The target is a GspE/PulE family protein from Klebsiella.

Target sequence: DSDRWESLVKQPHGIILVTGPTGSGKTTTLYSTLKRLATDEVNVTTIEDPIEMIEPAFNQTQVQSVLDFGFAEGLRALMRQDPDIILVGVIRDLETAELAIQAALTGNVVFSTLHTNDSV

Starting nanobody, numbered sequentially along the chain like the target: QVQLVETGGGLVQAGGSLRLSCATSGFDLDKSLMGWYRQAPGKERELVASIDGDDYTKYADSVKGRFTISRDNAKNTISLEMNSLKPDDTAVYYCNILPLRFGGEPNWGQGTQVTVSS

Co-folded model of the target and the binder:
């Protein structure tokens, strides 16, 4: 898995989803990976709820519920800022999923998480 | 330093109009989310209208067709035209700017009271 992970994160575009139960270390793994990818020439942008750790190498944006500024709104705004890599903290609705796919199709690498808890 | 100052509030009869203005300084409006929010007594603050650097707008369902948000970068202002005002529009109206860049946090004005009487 580690070797496959390293291969996937170096692709020029696409969506990379990290799945697993809450507390499985998904955020730590994503941050470590993104820190290695963030360079002066690679713009790593995020939309998170909340920002778990301030990371100077990333262009981090937090969900603002009082402003009605959620993941979909944030992702739409970030796509216009010429990102190379976008982290969407979690995809939980159709609108955010559709925007994530649109971002990947237009040349971005999108990282996100999914809840694997099966709510039927 | 950043500043946000709302003006244009007041008392108006139902069916009337007001224009709110938010004077800003210290922001790059082309890289921000700008908006008007309101809070009536005993209620939570809610979105009224927002506009971003590409002039993409969003309105609360309760104000669609009656309110119009705009911005003017040359004057560093964000405006809300309010028409066909109803008593339910009575609230303190706040301007907000959220810079959409590294480390941006929401910035609120002090608010302006709008009171709509029947």
């Amino acid at each position: 898995d580690s070797d496959r992970w390293e291969s996937l994160v170096k692709q020029p575009h696409g969506i990379i989803l990290v799945t697993g139960p809450t507390g499985s270390g998904k955020t730590t793994t994503l941050y470590s990976t993104l820190k290695r990818l963030a360079t002066d020439e690679v713009n790593v942008t995020t939309i998170e709820d909340p920002i778990e750790m301030i990371e100077p190498a990333f262009n981090q944006t937090q969900v603002q519920s009082v402003l009605d500024f959620g993941f979909a709104e944030g992702l739409r705004a970030l796509m216009r800022q010429d990102p190379d890599i976008i982290l969407v903290g979690v995809i939980r609705d159709l609108e955010t999923a559709e925007l994530a796919i649109q971002a990947a199709l237009t040349g971005n690498v999108v990282f996100s998480t999914l809840h694997t808890n099966d709510s039927v | 330093q950043v500043q946000l100052v709302e003006t244009g509030g007041g008392l108006v009869q139902a069916g009337g109009s007001l224009r709110l203005s938010c004077a800003t300084s210290g922001f790059d409006l082309d890289k921000s989310l700008m908006g008007w929010y309101r809070q009536a007594p005993g209620k939570e603050r809610e979105l009224v209208a927002s506009i971003d650097g590409d002039d993409y707008t969003k309105y609360a369902d309760s104000v669609k067709g009656r309110f119009t948000i705009s911005r003017d970068n040359a004057k560093n202002t964000i405006s809300l035209e309010m028409n066909s005002l109803k008593p339910d529009d009575t609230a303190v109206y706040y301007c907000n700017i959220l810079p959409l860049r590294f480390g941006g946090e929401p910035n609120w004005g002090q608010g302006t009271q709008v009171t709509v009487s029947s």

Every structure here is computed, and every verdict on binding is a prediction from a modeled interface, not a measurement.

Once the substitution Asn96 to Thr is introduced, the nanobody is predicted to bind far more weakly than the starting design, which is our reference. Asn96, in the binder's CDR3 loop, rests against the target's helical Leu67. With threonine, no reliable binding pose emerges, so there are no new contacts to compare. Branching next to the backbone may fit poorly here, but that is conjecture.

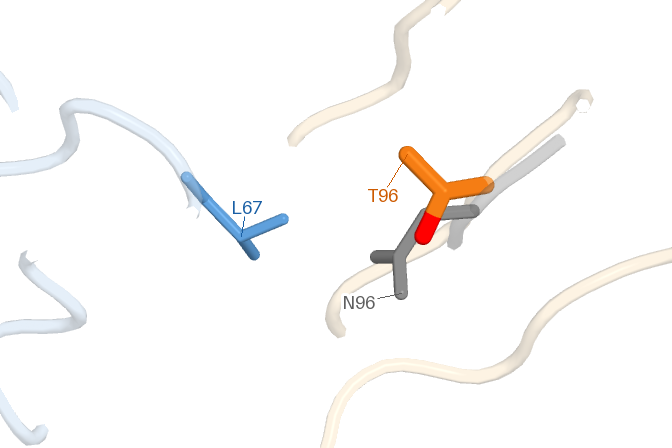
Asn96 to Thr beside the target's Leu67, with the old side chain in gray, the new one in orange and target residues in blue. Each close-up shows one of several predicted models, with close polar atoms joined by dashes; the text counts only contacts that most of the models share.

If Leu98 to Tyr and Phe102 to Asn are introduced together in CDR3, the predicted verdict is improvement. Tyr98 keeps leucine's contacts with the target's Gln64, Leu67 and Phe69, and reaches farther to touch Thr61 and hydrogen-bond to the backbone of Gln62. Phe102 lay against the target's Pro56 and Phe58, with a backbone hydrogen bond to Asn59. Asn102 instead packs against Asn59 and hydrogen-bonds to the backbone of Phe58 and Gln60. Polar groups plausibly suit this stretch of target strand, though neither substitution can take the credit alone. Both are carried into the new reference.

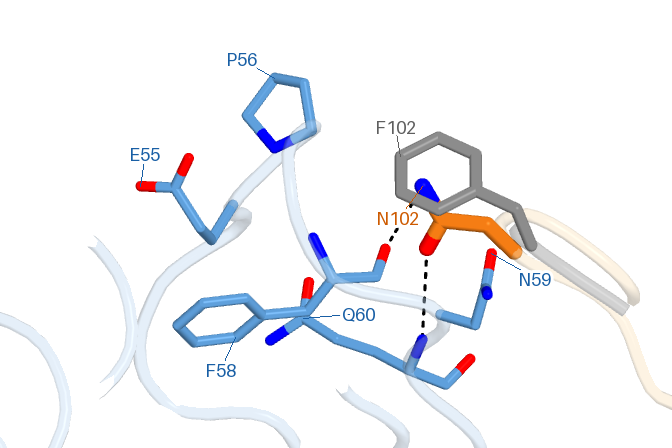
Phe102 to Asn, with the target's Glu55, Pro56, Phe58, Asn59 and Gln60.

According to the prediction, the Asn102 to Ile variant binds worse than the reference. Isoleucine still touches the target's Asn59, but the hydrogen bonds to Phe58 and Gln60 disappear. A hydrocarbon side chain cannot replace an amide as a partner for backbone groups, which may explain the decline. Asn102 stays.

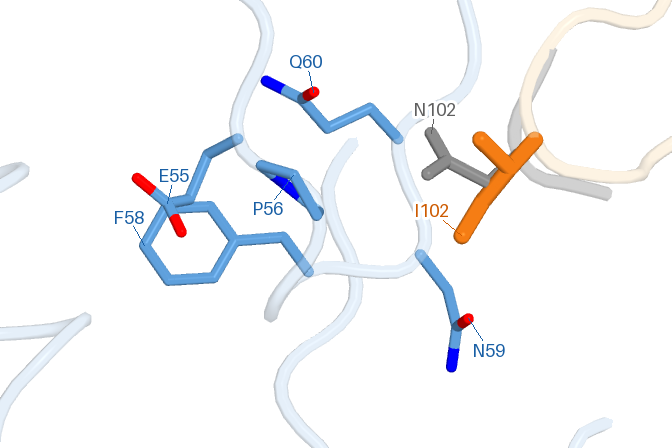
Asn102 to Ile, with the target's Glu55, Pro56 and Phe58 through Gln60.

Checked in silico, Leu33 to Phe with Tyr98 to Ser looks like a large downgrade. In CDR1, Phe33 meets the target's Phe69 as leucine did. Ser98 hydrogen-bonds to Gln64 but gives up tyrosine's packing and its bond to Gln62. Nearby CDR3 residues find new contacts, while the binder's Lys58 and Asn102 lose hydrogen bonds to the target backbone. Removing the ring at 98 is the likelier cause, although this trial cannot separate the substitutions. Neither is kept.

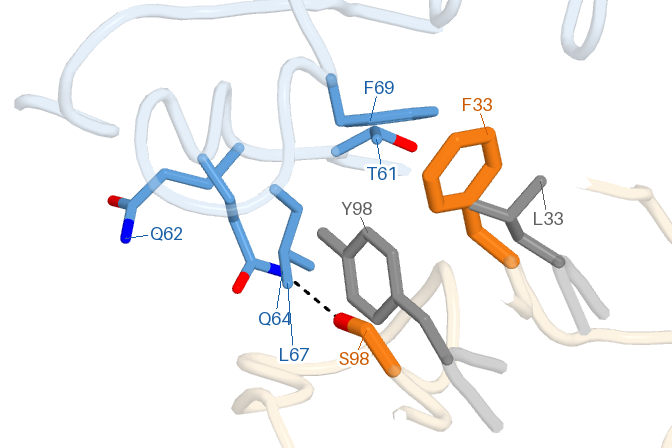
Tyr98 to Ser and Leu33 to Phe, with the target's Thr61, Gln62, Gln64, Leu67 and Phe69.

My guess from the modeling is that Leu33 to Phe on its own strengthens binding. The larger ring keeps the contact with the target's Phe69 and extends to Glu73 on the adjoining helix, apparently outweighing a lost contact between the binder's Trp108 and the target's Val66. This also points to Ser98 as the problem in the previous trial. Phe33 joins the reference, in which Tyr98 also hydrogen-bonds to Gln64.

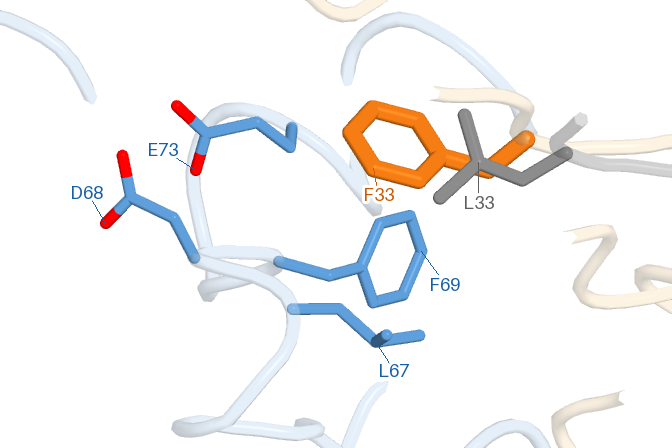
Leu33 to Phe, with the target's Leu67, Asp68, Phe69 and Glu73.

Once Tyr56 to Thr and Tyr98 to Trp are introduced, the nanobody becomes a much weaker binder in the model. Tyr56, in CDR2, lies against the target's helical Arg76, which the shorter threonine only grazes. Trp98 still covers Gln64, Leu67 and Phe69 but loses Thr61 and the hydrogen bonds to Gln62 and Gln64. Either change could be costly, and the reference stands.

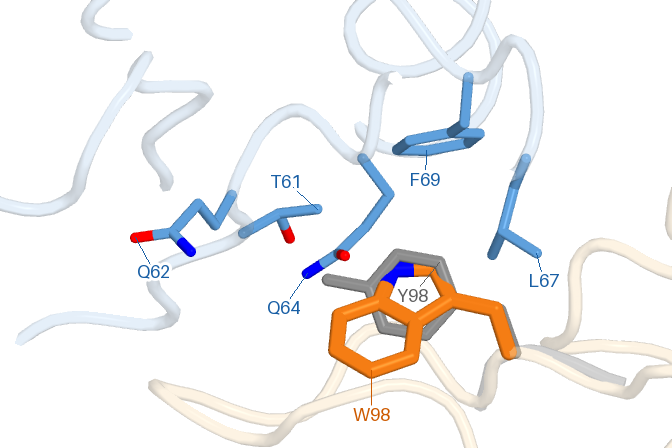
Tyr98 to Trp, with the target's Thr61, Gln62, Gln64, Leu67 and Phe69.

If Lys31 to Tyr is introduced in CDR1, the predicted verdict is essentially no change. Lysine hardly reaches the target's Gln81, whereas tyrosine settles against it. The binder's Asp30 and Gly53 also engage the target's Arg80, but Asn102 loses its contacts. Gains and losses may cancel, or those Asn102 contacts may be partly dispensable. Lys31 is retained.

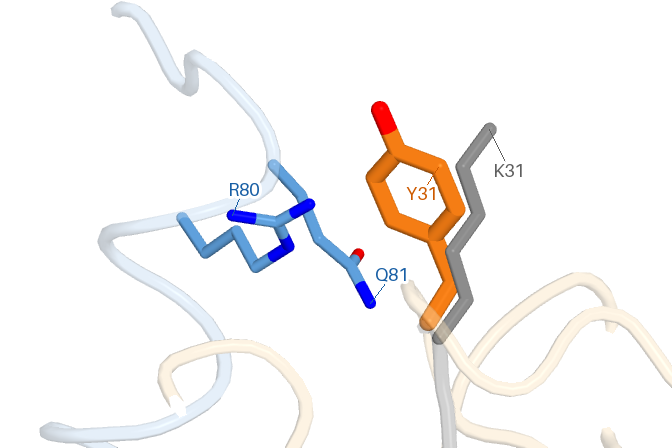
Lys31 to Tyr, with the target's Arg80 and Gln81.

According to the prediction, the Phe33 to Tyr variant binds about as well as the reference. Either ring sits against the target's Phe69 and Glu73, and the added hydroxyl finds no hydrogen-bond partner on the target. The ring itself seems to be what counts, and Phe33 stays.

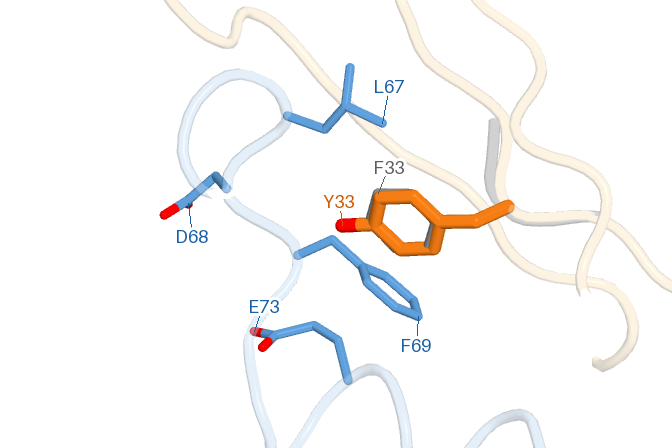
Phe33 to Tyr, with the target's Leu67, Asp68, Phe69 and Glu73.

Checked in silico, Tyr98 to Ala with Pro106 to Tyr looks like a downgrade. Ala98 touches only the target's Leu67 and Phe69. Farther along CDR3, Tyr106 keeps proline's contacts with Gln64 and Leu67 and adds Val66. The pose shifts, and Asn102 lets go of the target. Extra bulk at 106 apparently does not replace what is lost at 98, so the pair is dropped.

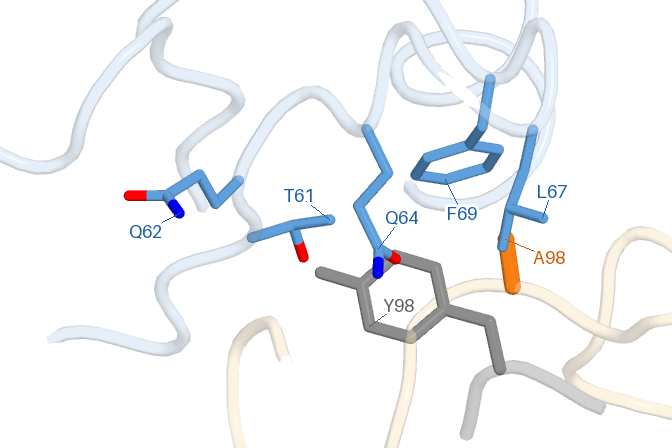
Tyr98 to Ala, with the target's Thr61, Gln62, Gln64, Leu67 and Phe69.

My guess from the modeling is that Tyr56 to Phe leaves binding about the same. Phenylalanine lies against the target's Arg76 just as tyrosine does. An aromatic face is a good partner for arginine's flat, charged end, and that pairing needs no hydroxyl. The reference keeps Tyr56.

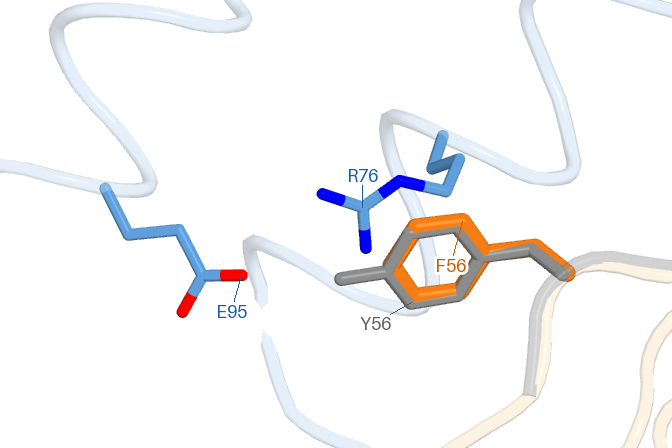
Tyr56 to Phe, with the target's Arg76 and Glu95.

Once Tyr56 to Ile and Tyr98 to Leu are introduced, the nanobody is expected to be a weaker binder. Ile56 still contacts the target's Arg76, though without a ring. Leu98 restores the starting contacts with Gln64, Leu67 and Phe69, giving up Thr61 and tyrosine's hydrogen bonds. Hydrophobic packing alone may be insufficient at 98, but Ile56 could share the blame. Neither is kept.

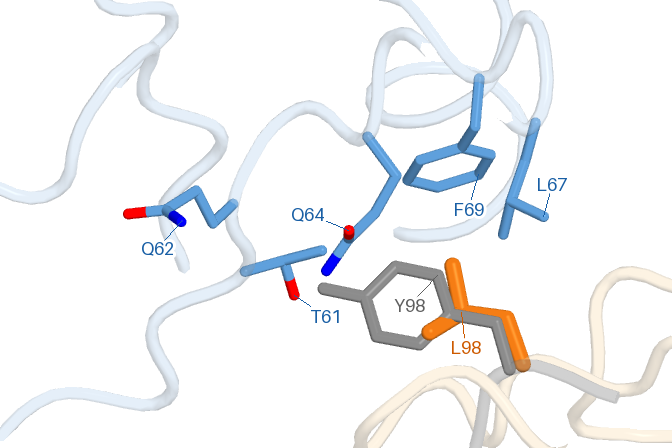
Tyr98 to Leu, with the target's Thr61, Gln62, Gln64, Leu67 and Phe69.

If Leu100 to Glu is introduced in CDR3, the predicted verdict is impairment. Leucine packs against the target's Phe69. Glutamate keeps that contact and adds Ala77, a salt bridge to Arg80 and a backbone hydrogen bond to Thr61. However, Tyr98 leaves Thr61, and Asn102 loses Phe58 and Asn59. Placing a charge beside nonpolar residues while disturbing the loop may cost more than the salt bridge returns. Leu100 stays.

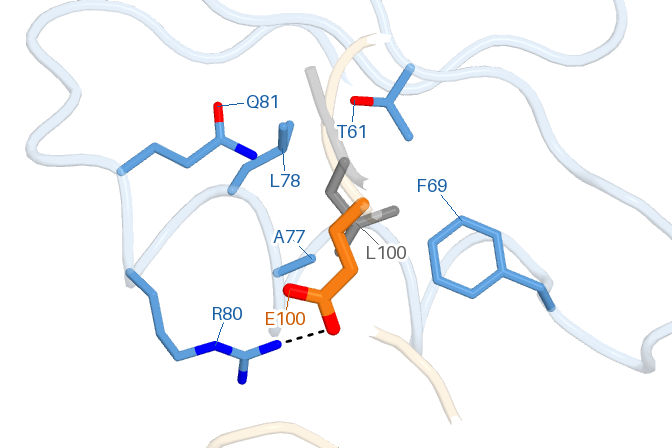
Leu100 to Glu, with the target's Thr61, Phe69, Ala77, Leu78, Arg80 and Gln81.

According to the prediction, the Asn96 to Phe variant binds worse than the reference. Both residues touch the target's Leu67, so the contacts do not explain the difference. With threonine also faring poorly, this position may depend on asparagine's particular shape or polarity, and Asn96 is retained.

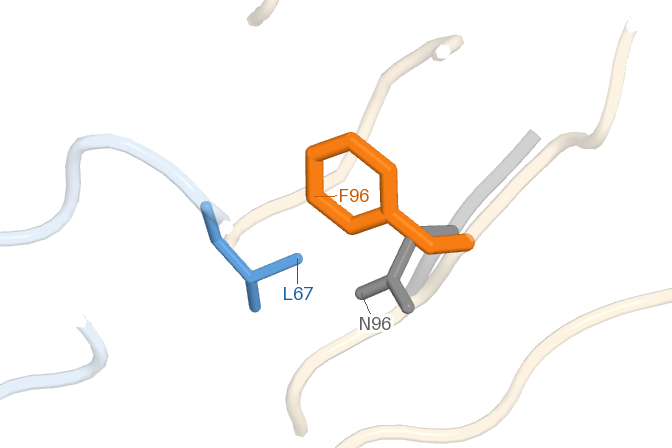
Asn96 to Phe beside the target's Leu67.

Checked in silico, Tyr98 to Gln with Pro106 to Val looks like a downgrade. Gln98 touches the target's Gln64 and Phe69 but loses Thr61 and Leu67, and despite its amide it makes none of tyrosine's hydrogen bonds. Val106 adds Val66 to proline's contacts, while Asn102 disengages. Neither substitution is kept. Because 106 has changed only alongside 98, its own preference remains unclear.

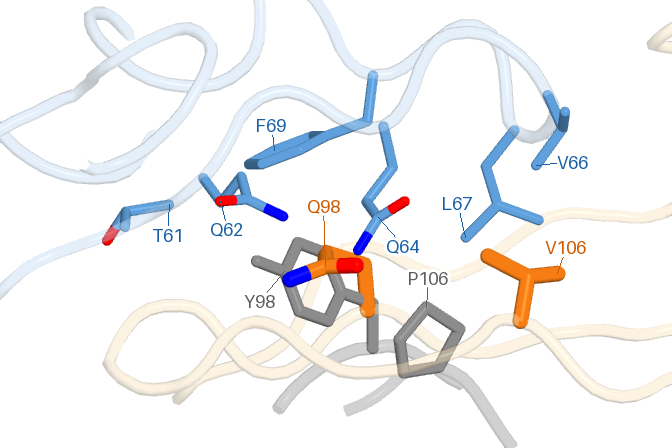
Tyr98 to Gln and Pro106 to Val, with the target's Thr61, Gln62, Gln64, Val66, Leu67 and Phe69.

My guess from the modeling is that Leu100 to Arg weakens binding. Arginine abandons the target's Phe69 and finds no stable partner. As with glutamate, Tyr98 loses Thr61 and Asn102 loses Phe58 and Asn59, and new salt bridges elsewhere do not compensate. Since both charges fare worse, the position probably prefers a nonpolar side chain. The reference is unchanged.

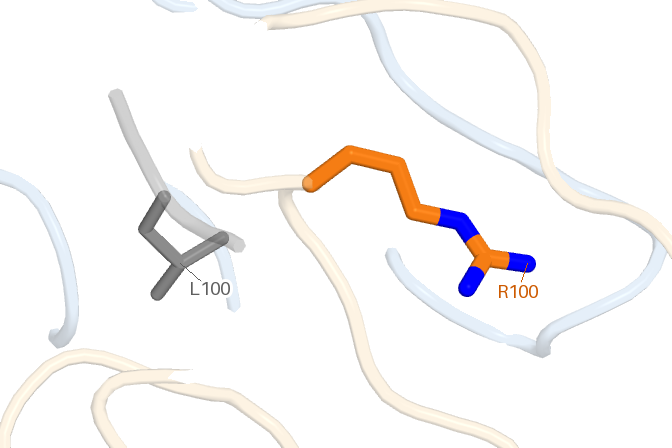
Leu100 to Arg, with the old binder laid onto the new pose and no target residue close enough to draw.

Once Phe33 to Leu and Tyr98 to Phe are introduced, the nanobody becomes a weaker binder in the model. Leu33 no longer reaches the target's Glu73. Phe98 preserves tyrosine's packing but, lacking the hydroxyl, drops the hydrogen bonds to Gln62 and Gln64. Leucine has already proved the poorer choice at 33, so this trial cannot tell us what the hydroxyl alone is worth. The pair is set aside.

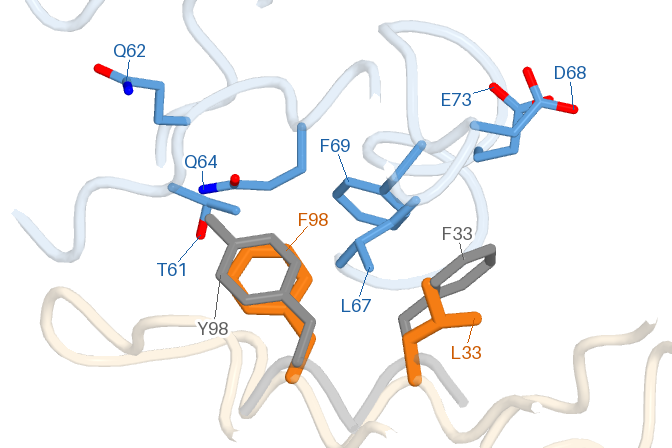
Tyr98 to Phe and Phe33 to Leu, with the target's Thr61, Gln62, Gln64, Leu67, Asp68, Phe69 and Glu73.

If Tyr98 to Arg is introduced, the predicted verdict is severe impairment. Arginine keeps the hydrogen bond to the target's Gln62 backbone and touches Gln62, Gln64 and Leu67, but loses Thr61, Phe69 and the bond to Gln64. The binder's Asn102 trades its earlier contacts for backbone pairing with Gln60. Reaching Gln62 is evidently not enough, and a charged chain is probably a poor replacement for a ring beside Leu67 and Phe69. Tyr98 stays.

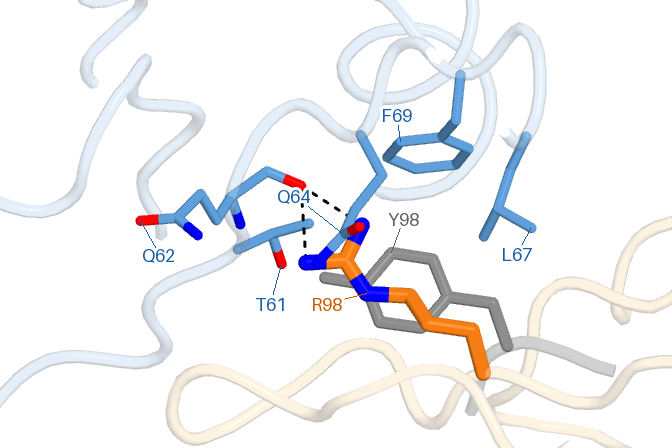
Tyr98 to Arg, with the target's Thr61, Gln62, Gln64, Leu67 and Phe69.

According to the prediction, the Lys31 to Asp variant binds much like the reference. Lysine only brushes the target's Gln81, and aspartate only brushes Arg80 and Gln81. The neighboring binder residue Asp30 gains a salt bridge and other contacts with Arg80, without clear benefit. Position 31 appears peripheral, and lysine is retained.

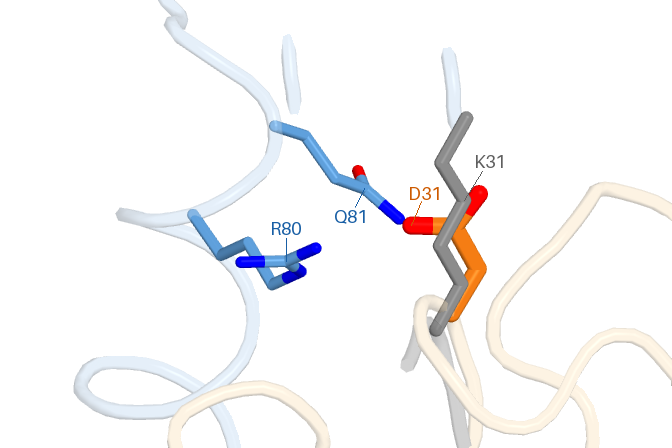
Lys31 to Asp, with the target's Arg80 and Gln81.

Checked in silico, Tyr98 to Asn looks like a large downgrade. Asparagine touches the target's Leu67 and Phe69 but no longer engages Thr61, Gln62 or Gln64. The binder's Leu100 and Gly104 make new backbone hydrogen bonds, while Asn102 loses its hold. A short polar side chain seems unable to span this site, and the reference stands.

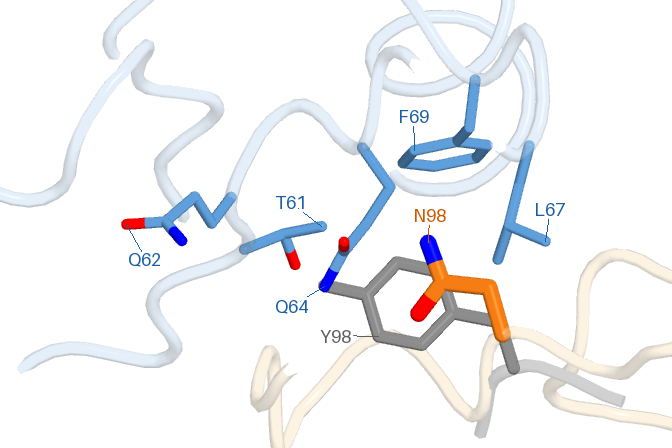
Tyr98 to Asn, with the target's Thr61, Gln62, Gln64, Leu67 and Phe69.

The best design overall carries Leu33 to Phe, Leu98 to Tyr and Phe102 to Asn. It is predicted to bind far better than the starting nanobody, although confidence in its modeled interface is only moderate.

Final sequence: QVQLVETGGGLVQAGGSLRLSCATSGFDLDKSFMGWYRQAPGKERELVASIDGDDYTKYADSVKGRFTISRDNAKNTISLEMNSLKPDDTAVYYCNIYPLRNGGEPNWGQGTQVTVSS

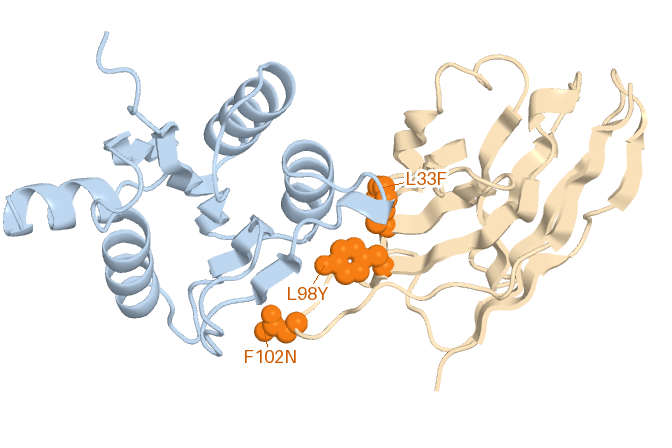
The whole final complex, with the target in pale blue, the binder in pale orange and side chains that differ from the start as orange spheres.

The predictions favor a binder that covers the target's Leu67 and Phe69 and reaches the strand beside them. Tyrosine at binder position 98 does both, offering a ring for packing and a hydroxyl for hydrogen bonding. Every variant that replaces it fares worse, though most carry a second substitution. Around it, the models prefer an aromatic ring at 33 against Phe69 and Glu73, nonpolar leucine at 100, asparagine at 96 beside Leu67, and asparagine over isoleucine at 102 along the target backbone.

At binder position 56, tyrosine and phenylalanine serve equally against the target's Arg76, and position 31 tolerates quite different side chains. Other contacts come from residues that were never varied, so their importance is untested: the binder's framework Tyr37 and Trp108 meet the target's Leu67, Leu47 meets Asp68, and in CDR2, Asp54 forms a salt bridge with Arg80 while Lys58 pairs with Asp68 and Glu73.

The predictions argue against a small or positively charged residue at 98, a charge of either sign at 100, and threonine or phenylalanine at 96. They also give little reward for extra salt bridges to the target's Arg80, and favor keeping the fit around Leu67 and Phe69 intact.